A tryptophan sits in a loop of our target, an ASCH domain-containing protein, with a glutamate nearby and a run of small residues just after it. That loop lay within the site addressed by a 72-residue minibinder. All the structures and binding effects described here were computed, and none was measured.

The target sequence was: MITASSSLSAFWEARRDESPELPEAVPEAWAFGATPEHADGLLDLVLRGVKDGTASSMWDYEATGDPLPRVGDLSVILDGLGEPCAVIETTDLRVVPFDQVGEEHARAEGEGDRTLAHWRAVQERYWREHSENPRGYEPDMPVLCERFRLLWPGAPAVG

The starting binder was: METYSLIVEGERFTFEVEVDDEEALEEIKDELQEIIEEAEAEGSSSAYLKIMRGFRRLFRRRGLPVLYFRLL

Co-folded model of the target and the binder:
């Protein structure tokens, strides 16, 4: 049994103390990946500046009715244990057929050797195993390619 | 307004929500339990992901912030 009473509210309040331009409303909090260990690994890539992209199935949004992300959305990223560890801002969204996703996005996702071939293998397996829609993976599935920037913890100064 | 913590069977998540009403909290607990049971009934390594997705949608639907999850 583990609890972290009001941890997200306290986390966000601390961020606003450091950056008062941040909105009062606590952003939605979530974790990357499909397992606690995967979530930790992907978060580590974000914190090291290796990962600044992610991908979703548009068919999942259709099936679930979840709201689409918007450029400018803030998110709190949790580790595999649910601890708030980072703040990101969505900077770009493009819908691209899976077989037309390019090397620049695969590199932005940051996994493995960061190649397109690796990204395709990982993502095909992910959607075959974890899609929230009955079509699952298809080579022409519409992929929402998202880019983001790390707002906290602080990145190296880049102006 | 009062804050509650809830332990839900299965993955033994603990989280905190701002809910003023014990009856509403029990309804949330029941919905969370259903999410866990459905995810576990599929008997897959993806139960964690399905639970996390289900929790996120429940909290969004009820207008509750996702405060925190812990695995035991």

At the start, the binder's second helix lay across the site. Its Tyr48 and Leu49 rested against target Ala34, while its Arg53, Arg56, Arg57 and Arg60 faced the target's acidic Glu28, Asp66 and Glu132. The binder's tail ran beside target Gly82 and Glu83. A script chose replacements in the binder, and each step was compared with the current lead, the best design up to that point.

The first step combined Ile7→Asp, Arg53→Leu and Arg56→Asn, and it came out far behind in the prediction. No reliable complex emerged. Ile7 had touched target Met1, Arg53 had bonded to target Tyr126, His130 and Glu132, and Arg56 had paired with target Glu28 beside Trp30. Neutral side chains cannot form those salt bridges, a likely cause, though the three effects were not separated.

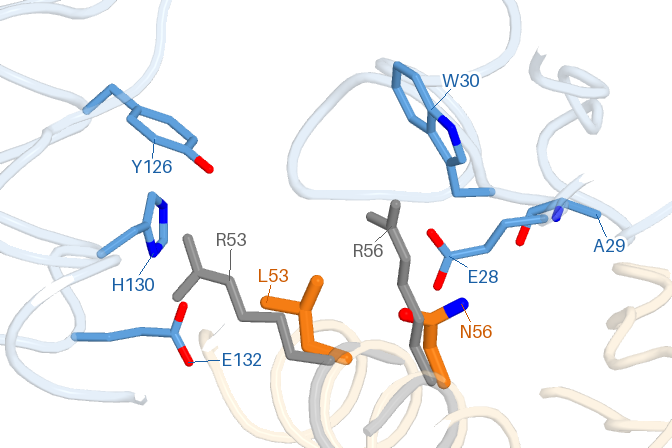
Arg53→Leu and Arg56→Asn are overlaid on the earlier pose near target Glu28, Trp30, Tyr126, His130 and Glu132, with old side chains gray, new ones orange and target residues blue. In every panel, a dashed line is a polar contact in that particular model; the description keeps to bonds found in a majority of the models.

With Thr14→Gly and Tyr68→Ser, predicted affinity was about the same, and the lead stayed. Thr14 had only grazed the target. Tyr68 had lain against target Gly82, Glu83 and Pro84, hydrogen bonding to the glutamate, whereas serine merely brushed target Ser7 and Leu8. Those tyrosine contacts seemed dispensable in this design.

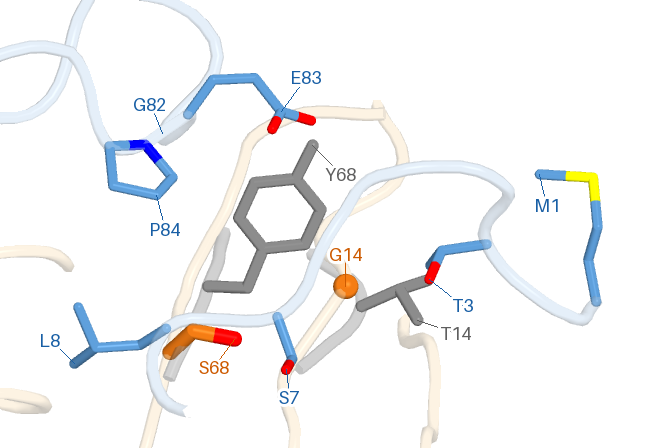
Tyr68→Ser and Thr14→Gly are shown with target Met1, Ser7, Leu8, Gly82, Glu83 and Pro84.

Gln33→Arg came out ahead in the prediction and became the current lead. Neither side chain, on the first helix, kept up contact with the target. The binder shifted, its Glu16 gaining a hydrogen bond to the backbone of target Leu8 and its Tyr68 leaving target Gly82. No direct contact explained the gain.

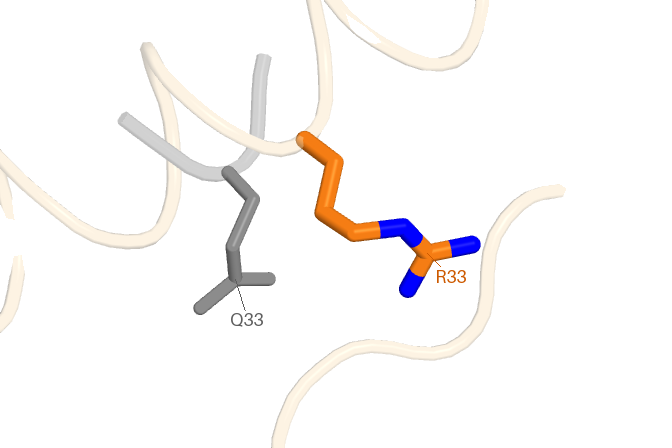
Gln33→Arg is shown with no target residue close enough to draw.

Next came Met52→Arg with Val66→Gly. Predicted affinity was higher, and both were carried forward. On the second helix, methionine had only skimmed target Leu78, but arginine hydrogen bonded to the backbone of target Ala31 and Gly33. Small residues leave backbone carbonyls accessible, which suits a long hydrogen bond donor. Position 66 stayed peripheral. As the binder shifted, its Thr3 gained bonds to target Ser5 and Ser6, and its Glu16 lost those to target Ser7 through Ser9. Arginine was the plausible contributor, although it was not tested alone.

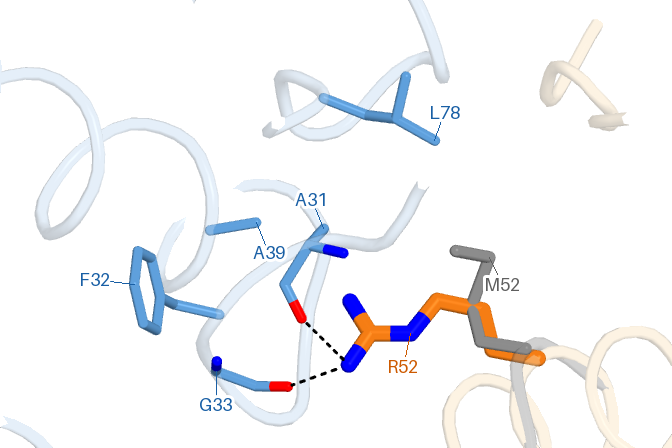
Met52→Arg is shown with target Ala31, Phe32, Gly33, Ala39 and Leu78.

Thr3→Ser, Arg60→Ile and Pro65→Lys together fell far behind in the prediction. The binder's placement became uncertain. Serine kept the hydroxyl of Thr3, and Pro65 had hardly met the target, though proline can shape a loop. Arg60 had formed salt bridges with target Glu28 and Asp66, making its lost charge the chief suspect.

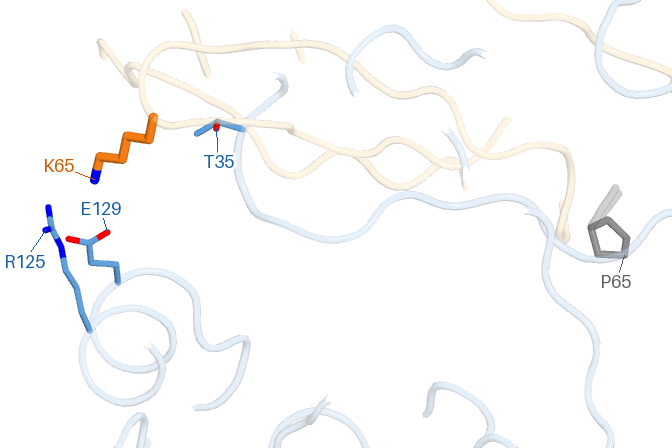
Pro65→Lys is overlaid on the earlier pose, with target Thr35, Arg125 and Glu129 drawn.

For Thr3→Tyr alone, predicted affinity was much lower. Threonine, near the binder's amino terminus, had nestled against target Ser5 and Ser6 and bonded to their backbone. The large ring may not have fitted there, but without a dependable model of the complex that remained an inference.

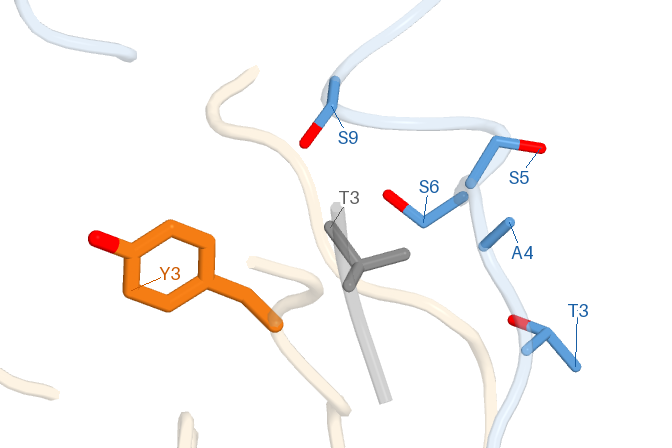
Thr3→Tyr is overlaid on the earlier pose near target Ala4, Ser5, Ser6 and Ser9.

The pair Leu49→Met and Arg52→Met came out behind in the prediction. At 49, methionine kept leucine's contacts with target Ala34, Tyr126 and His130. At 52, it could not supply the hydrogen bonds to target Ala31 and Gly33, and binder Thr3 also lost hold of target Ser6. This strengthened the case for Arg52.

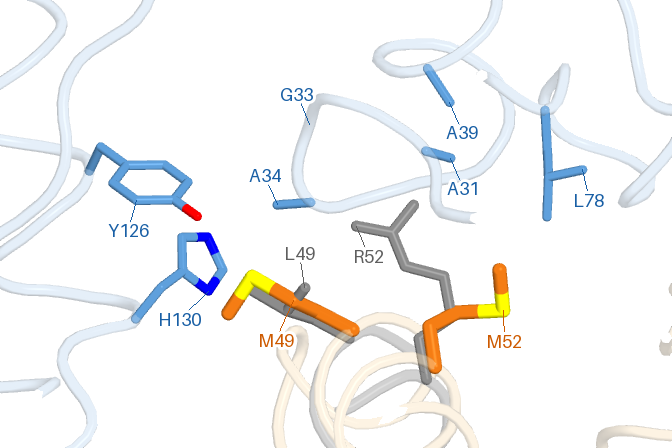
Leu49→Met and Arg52→Met are shown with target Ala31, Gly33, Ala34, Tyr126 and His130.

Leu6→Trp with Arg60→Tyr gave a far lower predicted affinity. The binder found no convincing position. Leu6, in the first strand, had scarcely reached target Met1, and tryptophan might have crowded the binder's own fold. Tyrosine at 60 offered no positive charge to target Glu28 and Asp66. Either could have mattered.

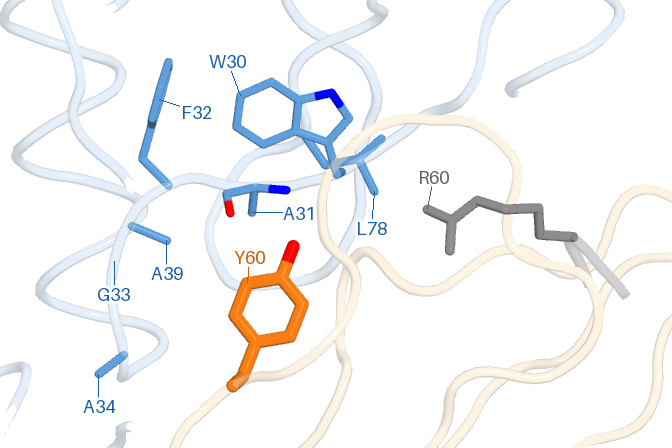
Arg60→Tyr is overlaid on the earlier pose, with target Trp30 through Ala34, Ala39 and Leu78 drawn.

When Glu18→Asp was paired with Arg60→Ile, the design came out behind in the prediction. The shorter aspartate no longer reached target Ser6. Isoleucine still leaned on target Pro67, but the salt bridges to Glu28 and Asp66 were gone. Other hydrogen bonds came and went, and the nonpolar contact apparently could not stand in for the charge.

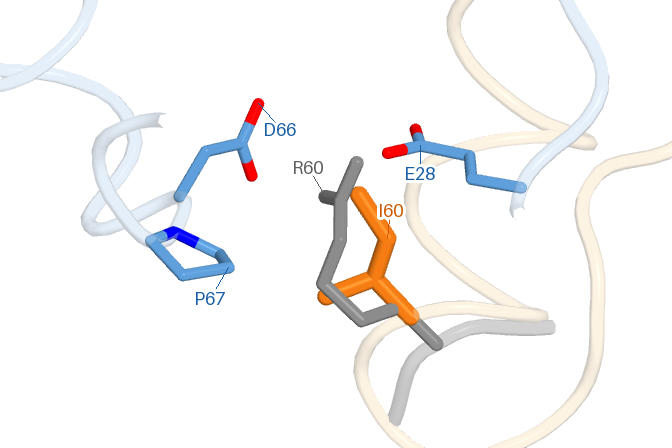
Arg60→Ile is shown with target Glu28, Asp66 and Pro67.

Predicted affinity was far lower with Arg52→Val and Arg60→Lys. Valine lost contact with the target, giving up the bonds to Ala31 and Gly33. Lysine paired with target Glu28 but missed Asp66 and Pro67, perhaps because its compact charged tip spans less than arginine's broad one. The binder also shifted, and its Thr3 came away from target Ser5 and Ser6. Lysine's own share of the loss was unclear.

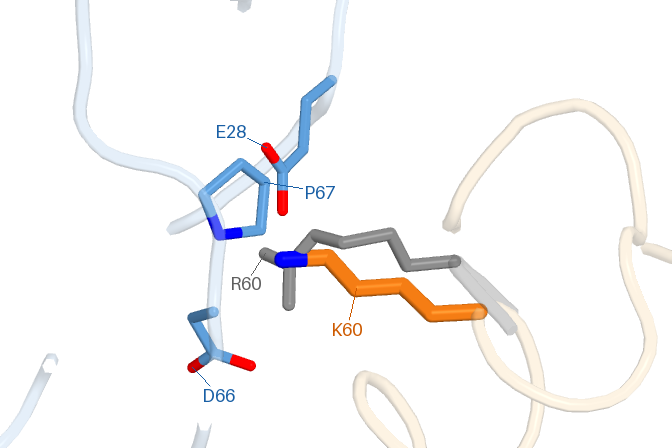
Arg60→Lys is shown with target Glu28, Asp66 and Pro67.

Arg60→Ile by itself finished far behind in the prediction. No trustworthy complex was obtained, so this one replacement was enough to unsettle the model, most likely by removing the link to target Glu28 and Asp66. The contacts did not explain why it had cost less alongside Glu18→Asp.

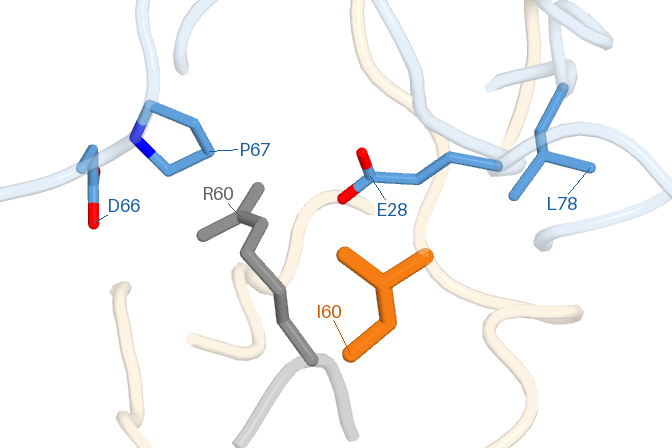
Arg60→Ile is overlaid on the earlier pose near target Glu28, Asp66, Pro67 and Leu78.

Glu16→Arg and Ile36→Val produced a higher predicted affinity and gave us a new lead. Neither position, in the second strand and first helix respectively, held the target before or after. Elsewhere, binder Met1 met target Ala10 and binder Phe69 met target Gly82, while contacts with target Ser6 and Ser7 faded. Added positive charge might suit this acidic target, but the contacts left the cause open.

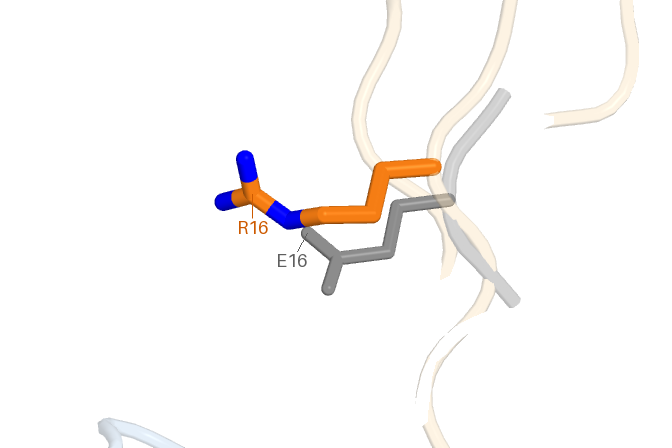
Glu16→Arg is shown with no target residue within drawing range.

Asp30→Glu with Ala47→Ser came out about level in the prediction and was not kept. Both were mild changes at helical positions without lasting target contact. Binder Glu18 gained a hydrogen bond to target Ser7, while binder Ser45 lost one to target Glu129, with little apparent net effect.

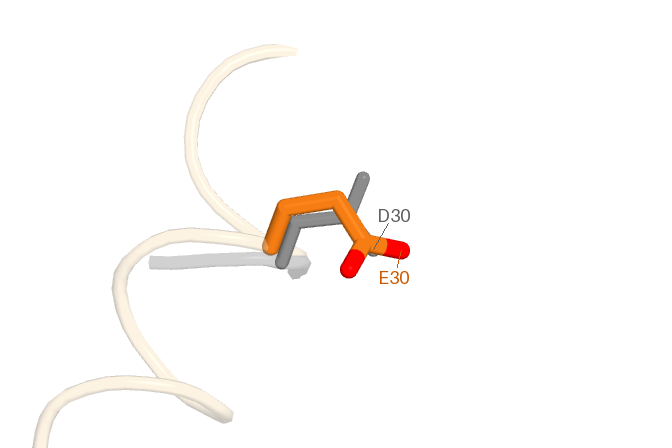
Asp30→Glu is shown without target residues, none being near enough.

The combination of Ser46→Gln, Arg52→Leu and Leu67→Val had a much lower predicted affinity. Glutamine kept serine's bond to the backbone of target Glu129 but lost the one to His130. Leucine at 52 made none of arginine's contacts. In the tail, the shorter valine retained target Leu8 but let go of Leu78 and Pro84. Each loss could have contributed, and again a nonpolar residue at 52 had accompanied a setback.

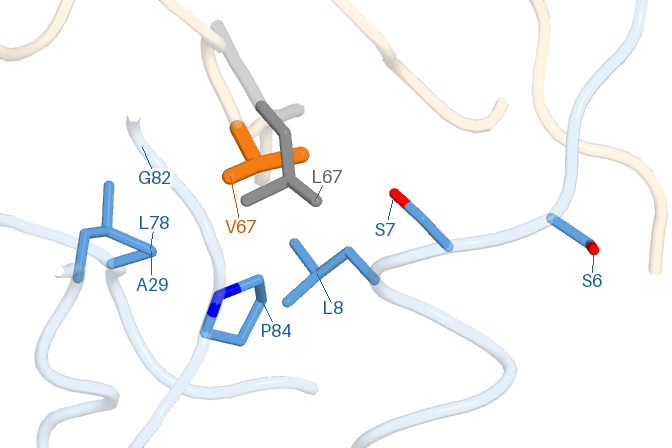
Leu67→Val is shown with target Leu8, Ala29, Leu78, Gly82 and Pro84.

Ser45→Ala and Tyr68→Glu landed far behind in the prediction. The binding arrangement could not be established. Alanine lacked the hydroxyl that had bonded to target Glu129, though that bond had lapsed harmlessly before. Tyr68 had by now been lightly touching target Trp30, Ala31, Leu78 and Gly82. Since serine had been tolerated at 68 earlier, a negative charge on this acidic, partly nonpolar surface may have mattered more than the missing ring.

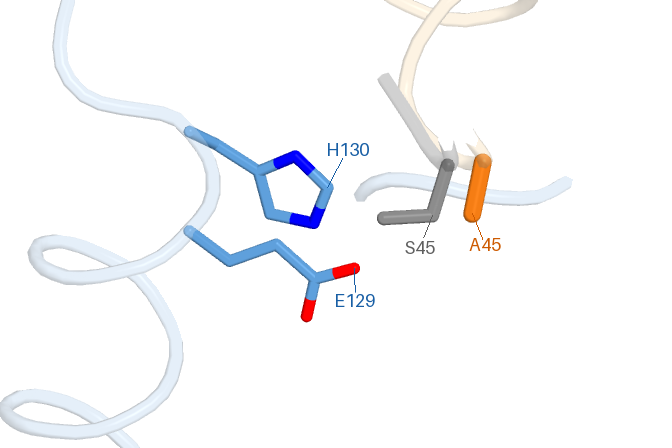
Ser45→Ala is overlaid on the earlier pose beside target Glu129 and His130.

With Arg56→Ala alone, predicted affinity was lower. Arginine had formed a salt bridge with target Glu28 and lain against Trp30, and alanine reached neither. An arginine can serve both an acid and an aromatic ring, which probably explained its value here.

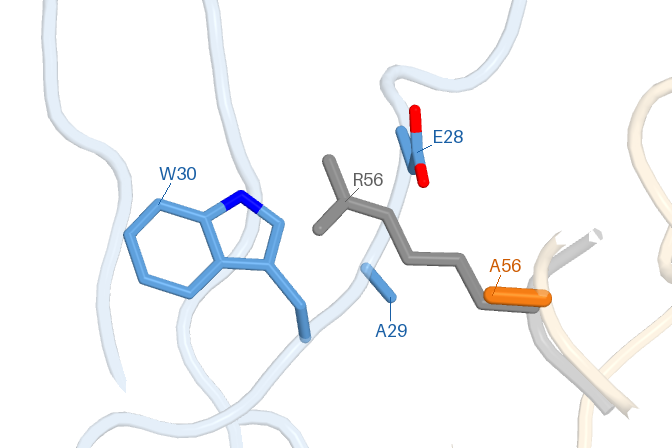
Arg56→Ala is shown with target Glu28, Ala29 and Trp30.

Ile7→Thr, Lys29→Arg and Leu58→Val came out ahead in the prediction and were all kept. These positions, in the first strand and the two helices, had no sustained target contact before or after, and binder Met1 lost its touch on target Ala10. The contacts offered no explanation for the gain.

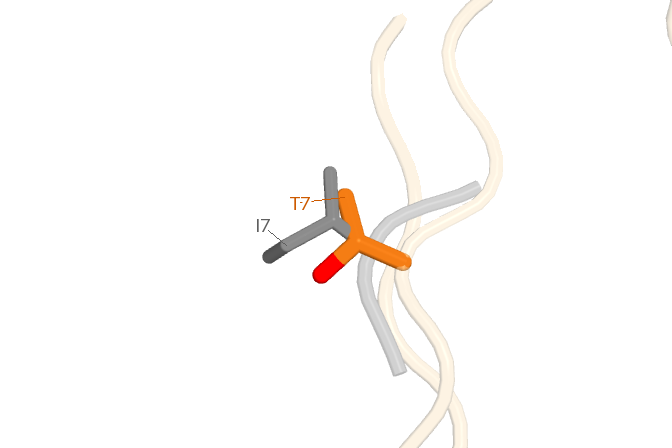
Ile7→Thr is shown with no target residue nearby to draw.

That design was the best overall, far ahead of the start in the prediction and with a confidently modelled interface. It carried Ile7→Thr, Glu16→Arg, Lys29→Arg, Gln33→Arg, Ile36→Val, Met52→Arg, Leu58→Val and Val66→Gly.

Its sequence was: METYSLTVEGERFTFRVEVDDEEALEEIRDELREIVEEAEAEGSSSAYLKIRRGFRRVFRRRGLPGLYFRLL

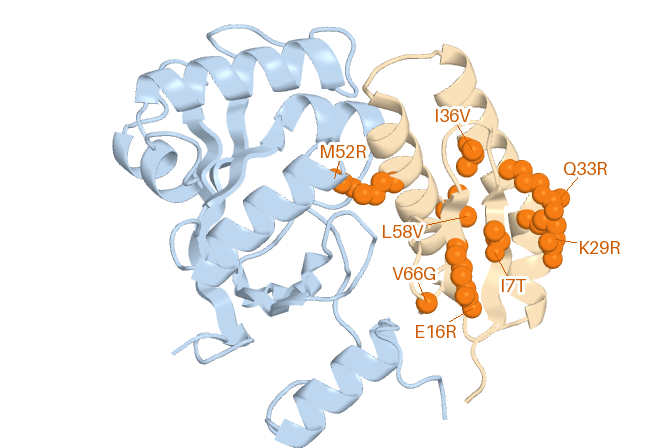
The whole final complex is shown with the target pale blue, the binder pale orange and side chains that differ from the start as orange spheres.

So what did this target want? The predictions favored a helix rich in arginines. The firmest evidence was for binder Arg60, between target Glu28 and Asp66, and Arg56, against Glu28 and Trp30. Binder Arg52, bonding to the backbone of target Ala31 and Gly33, was supported by several combined steps. Binder Arg53 and Arg57 both engaged target Glu132, with Arg57 also reaching Asp66, though neither was tested alone.

Around them, the favored design placed small hydroxyl side chains at binder 45 and 46 for target Glu129 and His130, and Tyr48 and Leu49 over target Ala34. Its tail laid the largely nonpolar Leu67, Tyr68, Phe69 and Leu71 along target Leu78 and Leu81, while binder Arg70 paired with target Glu83. The predictions argued against uncharged residues at binder 52, 56 and 60, against tyrosine at 3 and, more tentatively, against an acid at 68.